# Tuning a nanobody against YejG

The target is YejG, an uncharacterized protein from Escherichia coli O6:H1: MTSLQLSIVHRLPQNYRWSAGFAGSKVEPIPQNGPCGDNSLVALKLLSPDGDNAWSVMYKLSQALSDIEVPCSVLECEGEPCLFVNRQDEFAATCRLKNFGVAIAEPFSNYNPF

The starting binder is a nanobody: EVQLVESGGGLVQPGRSLTLSCAASGFTVSRYLMGWYRQAPGKQRELVALIFIDILRYADSVKGRFTISRDNAKNSIYLQMNSLRPEDTALYYCAKNEVRGFNFGGGEDLYWGQGTQVTVSS

Predicted starting complex, target first:
Amino acid sequence: MTSLQLSIVHRLPQNYRWSAGFAGSKVEPIPQNGPCGDNSLVALKLLSPDGDNAWSVMYKLSQALSDIEVPCSVLECEGEPCLFVNRQDEFAATCRLKNFGVAIAEPFSNYNPF
Amino acid sequence: EVQLVESGGGLVQPGRSLTLSCAASGFTVSRYLMGWYRQAPGKQRELVALIFIDILRYADSVKGRFTISRDNAKNSIYLQMNSLRPEDTALYYCAKNEVRGFNFGGGEDLYWGQGTQVTVSS
Repeated sequence: MTSLQLSIVHRLPQNYRWSAGFAGSKVEPIPQNGPCGDNSLVALKLLSPDGDNAWSVMYKLSQALSDIEVPCSVLECEGEPCLFVNRQDEFAATCRLKNFGVAIAEPFSNYNPF
Repeated sequence: EVQLVESGGGLVQPGRSLTLSCAASGFTVSRYLMGWYRQAPGKQRELVALIFIDILRYADSVKGRFTISRDNAKNSIYLQMNSLRPEDTALYYCAKNEVRGFNFGGGEDLYWGQGTQVTVSS
């Protein structure tokens, strides 16, 4: 049985890492040729309307991940809230969010069959 | 240029109430996660309450007794403390998250005020 309440997030194509000395609170983008594995973060962003409601939705998503002990942060990124999780936890986080009825959309890409 | 000025502390008897105030300048309080922390002598600073938008959180030890609130017109946050106990004795700090986001407990990313002393004693 799936949730009837639908939230749609998309994974940002930009990779991030924690800024030195600010783990959990500040991110910086990883350069195109930089290392991706050690402290890489996956960023998820809502496709739905933003504003204060977007923050409340992201808060609920972060609690859902915290309940299964997946570390995460919700930080402002270009004016909107973004949910950051460690790359090593991406699969667990994605599964958890889908169980709560959250759809995860990929960014538009060259592999779109339509 | 960020400044946080706490006030309202004092010496009170157990069971009494106090209201702490934090006047902010250099930023708009409604845009950031704001909070109250406290530090008793010989102990680490601990979270008391947080407010962000319509999100409120409290430490278990104060839930039901303390209330955090925000007045956007005065650019201030408050902590109403009821049913005070001796273990509430501490230096109380107003705090602002450096960024807009949820990062509970990250001390290095918080701006702090100077603190206001609350002493609960007979």

The site on YejG combines a helical face (D52, W55, S56, Y59, K60, S62, Q63, S66), strand residues (W18, C72 to E76) and loops (F22 to S25, P71). Initially, the binder's CDR2 loop meets the helix, while CDR3 spans helix, strand and loop, pairing its backbone with target V74 and E76.

Numbering is sequential along each chain, not an antibody scheme, and all substitutions are in the binder. Structures and binding changes alike come from a model's predictions, not from measurements.

## 1. F104W

Enlarging this CDR3 ring leaves predicted affinity about the same. Phenylalanine rests on target Y59; tryptophan also reaches S62, Q63 and S66 and hydrogen-bonds to S62. Losses elsewhere, including binder E98's salt bridge to target K26, may offset that gain. The starting design remains the current lead.

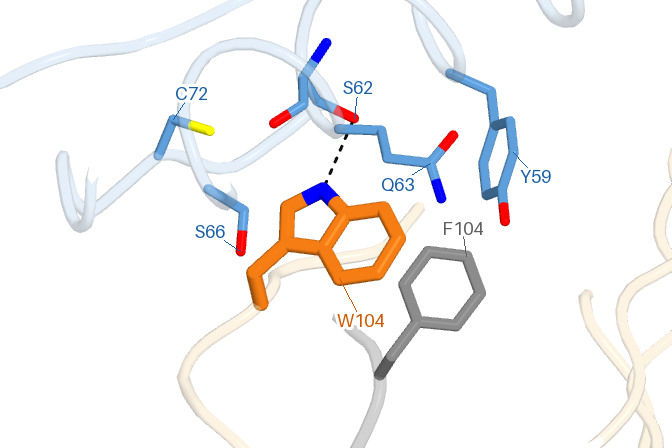
F104W beside target Y59, S62, Q63 and S66, with the old binder overlaid on the new pose (old side chain gray, new orange, target residues blue). In every panel, a dashed line is a polar contact in that particular model; the discussion ignores those that don't recur across predictions.

## 2. I53V, F102I, N103F, E108Q

Predicted affinity decreases. Binder I53 originally touches target D52 and W55, binder F102 meets target W55, Y59 and V74, and binder N103 lies against target S25. The mutant cannot be placed reliably, and no single substitution can be blamed.

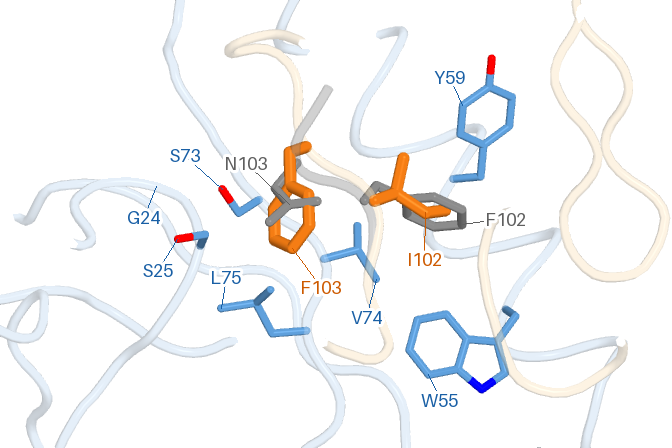
F102I and N103F near target S25, W55, Y59 and V74.

## 3. G101V

This CDR3 substitution sharply decreases predicted affinity. Glycine only grazes target W55, V74 and L75, and with valine the pose becomes uncertain. The position may lack room for a side chain, or need glycine's backbone freedom.

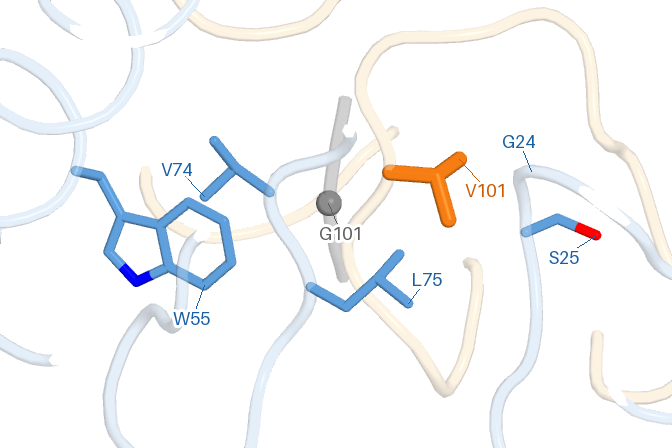
G101V near target W55, V74 and L75.

## 4. R100F

A large decrease in predicted affinity follows. This CDR3 arginine lies against target W55 and holds target E76 through a salt bridge and a backbone hydrogen bond. Phenylalanine cannot pair charges, which may explain why the mutant has no dependable pose.

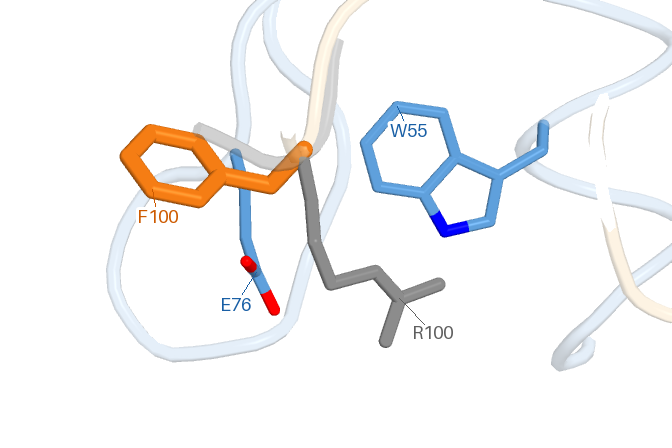
R100F with target W55 and E76.

## 5. N103P

Predicted affinity increases, making this mutant the current lead. Proline touches target S25 as asparagine does, but neighboring binder F104 gains contact with target P71 and a backbone hydrogen bond to S73. Proline's ring may shape CDR3 to suit this pose, outweighing losses such as binder D54's hydrogen bond to target S56.

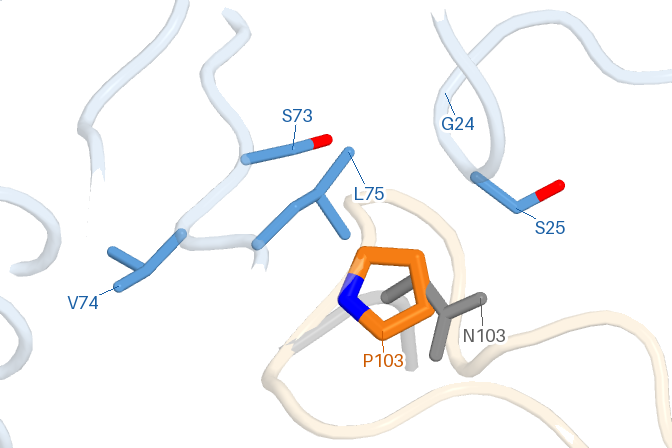
N103P near target G24, S25 and S73.

## 6. E98K, F102I, P103N, E108Q

Together these decrease predicted affinity. The restored asparagine hydrogen-bonds to target G24 and S73, while binder F104 trades target P71 and S73 for the helix. Binder Q108 lacks glutamate's contact with target F22, and contacts at positions 98 and 102 are unchanged. The mutant does not isolate a cause.

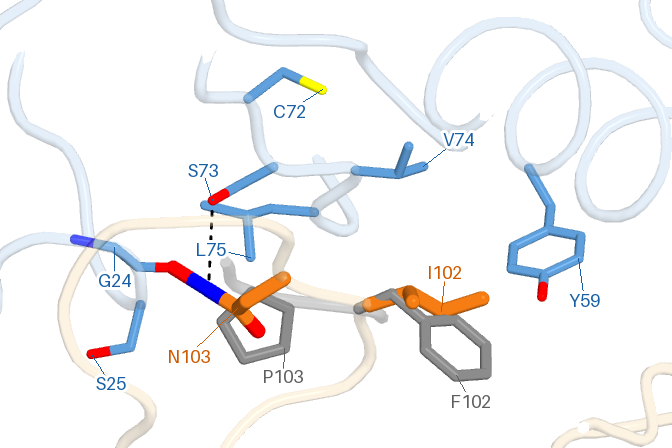
P103N and F102I near target G24, Y59, S73 and V74.

## 7. I55L

Predicted affinity barely moves, so the substitution is not kept. Both hydrophobic side chains reach from CDR2 to target W55 and Y59. Leucine also touches target S56, without evident benefit.

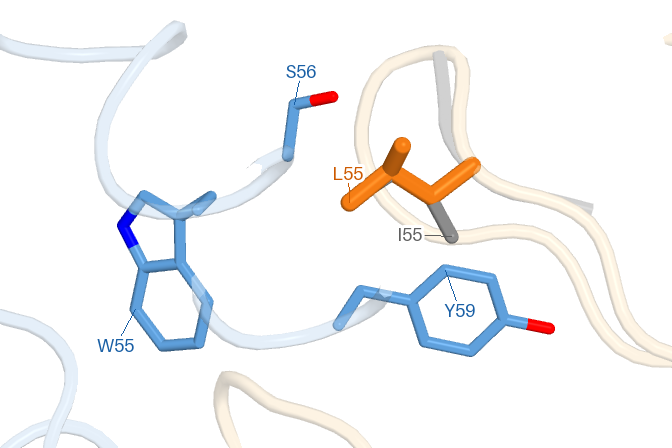
I55L with target W55, S56 and Y59.

## 8. E108Q

Predicted affinity increases slightly, and E108Q joins N103P in the current lead. Glutamate rests on target F22, whereas glutamine only brushes G21, F22 and S25. Binder D109 gains a salt bridge to target K26, perhaps helped by the removal of an adjacent negative charge in CDR3.

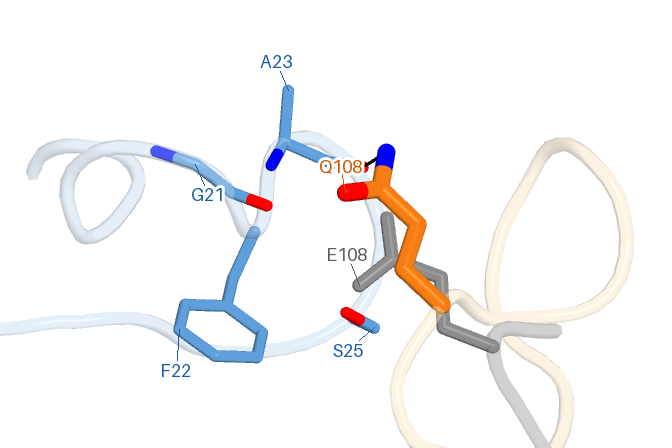
E108Q near target G21, F22 and S25.

## 9. I53L

This CDR2 substitution makes little difference to predicted affinity and is dropped. Leucine retains isoleucine's contact with target W55 but loses D52, suggesting that the exact branching matters little here.

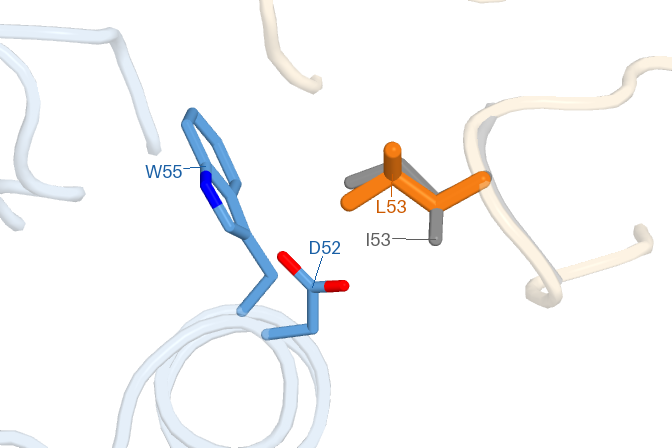
I53L with target D52 and W55.

## 10. F102I

Predicted affinity holds steady, and the current lead keeps phenylalanine. Either CDR3 residue leans on target Y59 and pairs its backbone with V74. A hydrophobic side chain apparently suffices without an aromatic ring.

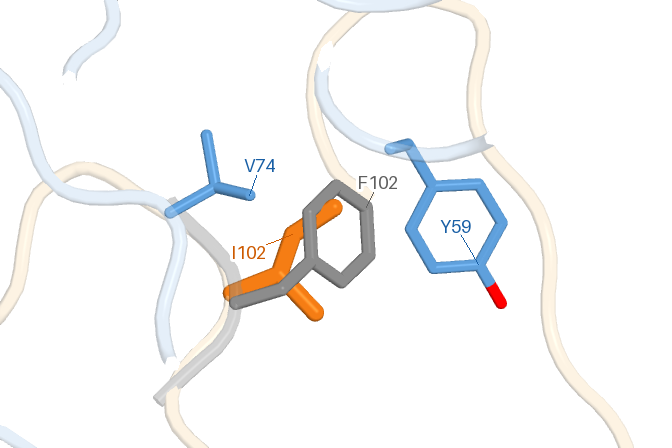
F102I with target Y59 and V74.

## 11. P103N

Restoring asparagine alone decreases predicted affinity. It replaces proline's contact at target S25 with hydrogen bonds to G24 and S73, but binder F104 loses its hold on target P71 and S73. This mirrors mutant 5 and suggests that new hydrogen bonds can come at a neighbor's expense.

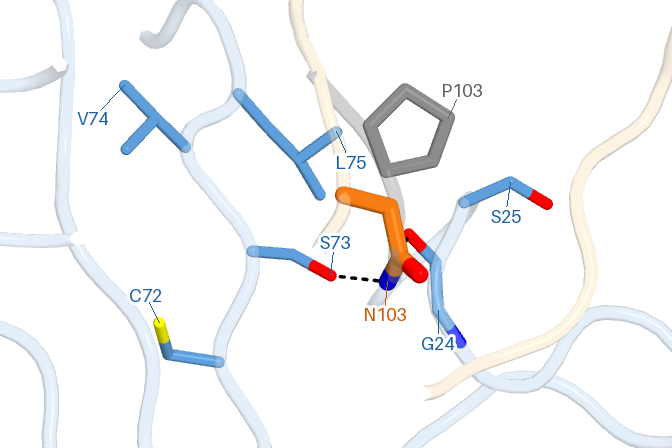
P103N near target G24, S25 and S73.

## 12. V99M

With methionine at this CDR3 position, predicted affinity decreases. Valine scarcely meets target S25 and L75, while the longer side chain presses against K26 and L75. Binder D109 loses its salt bridge to target K26, a possible cost of the added bulk.

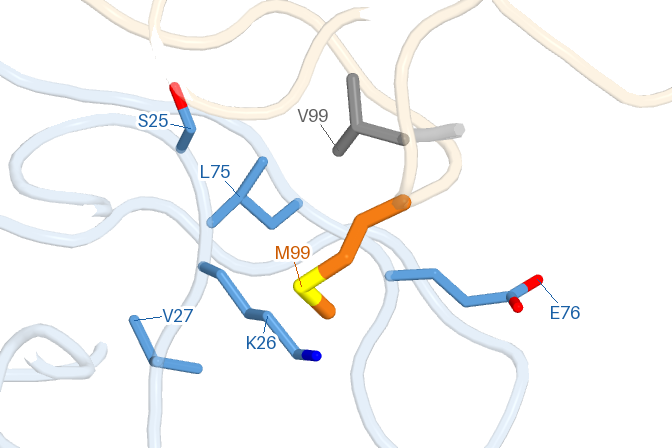
V99M near target S25, K26 and L75.

## 13. V99N

Predicted affinity decreases here too. Asparagine goes beyond valine's light touch, contacting target K26 and hydrogen-bonding to the S25 backbone, so the contacts do not explain the result. Since both replacements fare worse, compact valine may simply suit the loop's shape.

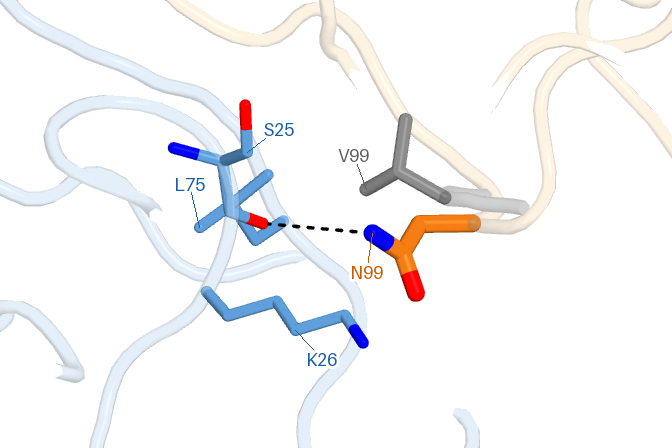
V99N with target S25, K26 and L75.

## 14. I53V, E98K, F102I, P103N

Predicted affinity decreases steeply, and the pose shifts. Binder V53 keeps target W55 but loses D52, binder K98 finds no stable partner, and binder I102 preserves the backbone pairing. Asparagine again bonds to target S73 while binder F104 lets go of target P71 and S73. P103N probably contributes, but its effect alone is smaller.

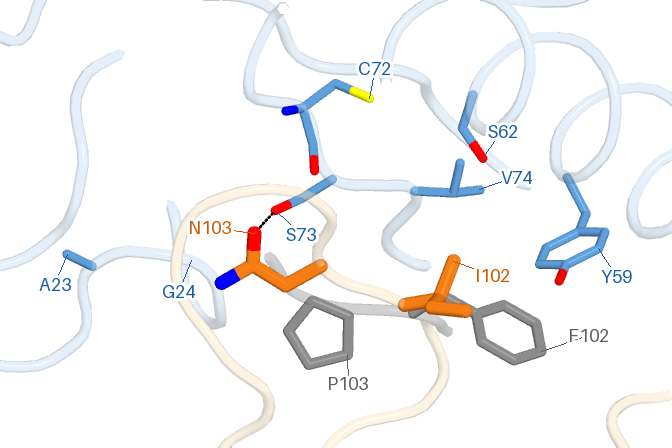
F102I and P103N near target Y59, S73 and V74.

## 15. F52V, G101K, F104L, D109Q

The result is a large decrease in predicted affinity, with no trustworthy pose. In the current lead, binder F52 meets target W55, binder F104 meets target P71, and binder D109 pairs with target K26. The mutant removes both rings and that negative charge. Losing glycine is also suspect, given G101V, but these effects cannot be separated.

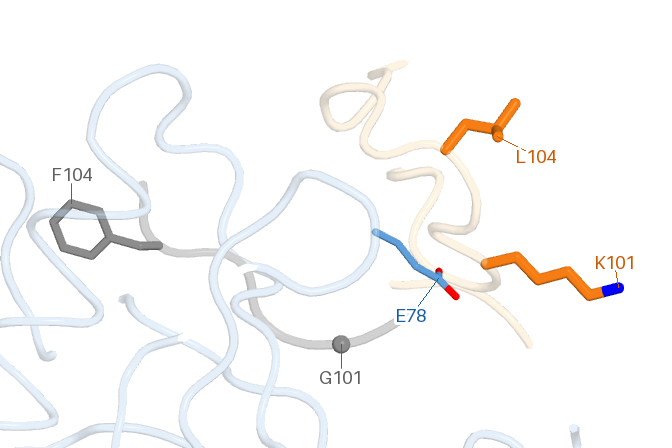
F104L and G101K with target E78, the old binder overlaid on the new pose.

## 16. I53D, F102I, P103R, F104W

Predicted affinity increases, and all four substitutions enter the current lead. In a shifted pose, binder residue 53 leaves target D52 and W55 for S56 and Y59, its carboxylate suited to the new hydrogen bond with S56. Binder I102 keeps its contact with target Y59 and its backbone bond to V74.

Binder R103 exchanges proline's contact at target S25 for W18 and S73, and hydrogen-bonds to the target A23 backbone. Binder W104 leaves target G24, P71 and S73 to lie across S62, Q63 and S66, hydrogen-bonding to S62 and pairing backbones with C72. Meanwhile, binder R100 loses its backbone bond to target E76 and gains a salt bridge to D52.

F102I and F104W are each neutral alone in earlier backgrounds, and the other two are never tested alone, so the credit belongs to the combination.

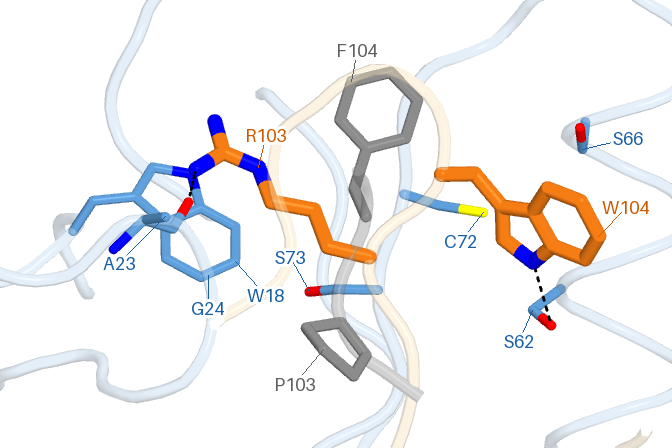
F104W and P103R near target W18, A23, S62, S66 and C72.

## 17. W104N

Predicted affinity decreases greatly, so tryptophan stays. Its broad ring covers target S62, Q63 and S66, whereas the asparagine mutant cannot be positioned with confidence. A small amide can form hydrogen bonds but probably cannot replace that surface.

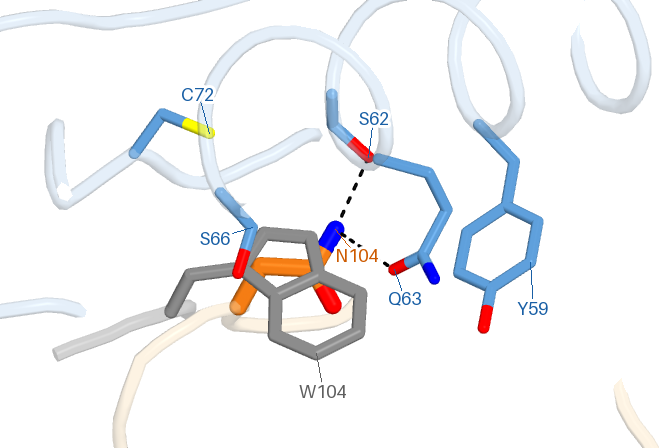
W104N near target S62, Q63, S66 and C72.

## The resulting design

Mutant 16 is the overall best, carrying I53D, F102I, N103R, F104W and E108Q. Its interface is modelled with confidence, and its predicted affinity is far above the starting design's.

Its sequence is: EVQLVESGGGLVQPGRSLTLSCAASGFTVSRYLMGWYRQAPGKQRELVALIFDDILRYADSVKGRFTISRDNAKNSIYLQMNSLRPEDTALYYCAKNEVRGIRWGGGQDLYWGQGTQVTVSS

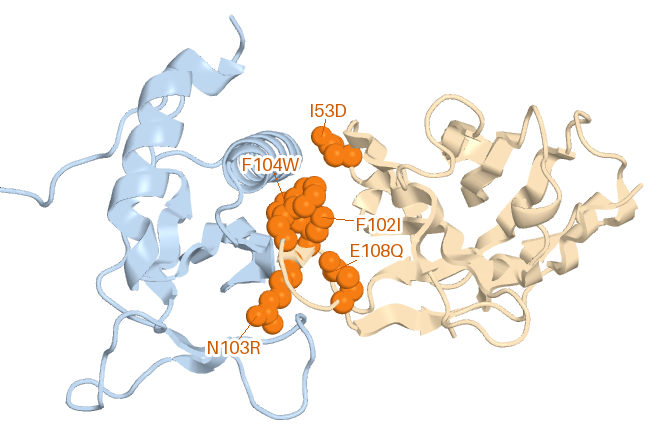
The whole complex, with the target pale blue, the binder pale orange and side chains that differ from the start as orange spheres.

## What YejG wants from a binder

The predictions favor a CDR3 that pairs its backbone with target C72 and V74 while laying side chains against the helix. In the binder, that means arginine at 100 near a target acid, glycine at 101, a hydrophobic residue at 102 and a large aromatic at 104. Position 103 depends on context: proline outperforms asparagine, and arginine serves in the best combination.

Around this core, binder F52, D53 and I55 gather on target Y59, binder D54 forms a salt bridge with target K60, and binder D109 hydrogen-bonds to the target loop from A23 to S25. Neutral glutamine is slightly preferred to glutamate at binder position 108.

The predictions disfavor adding a side chain at binder position 101, replacing R100 with phenylalanine, shrinking 104 to a small polar residue, or exchanging V99 for methionine or asparagine, even though those last substitutions add contacts.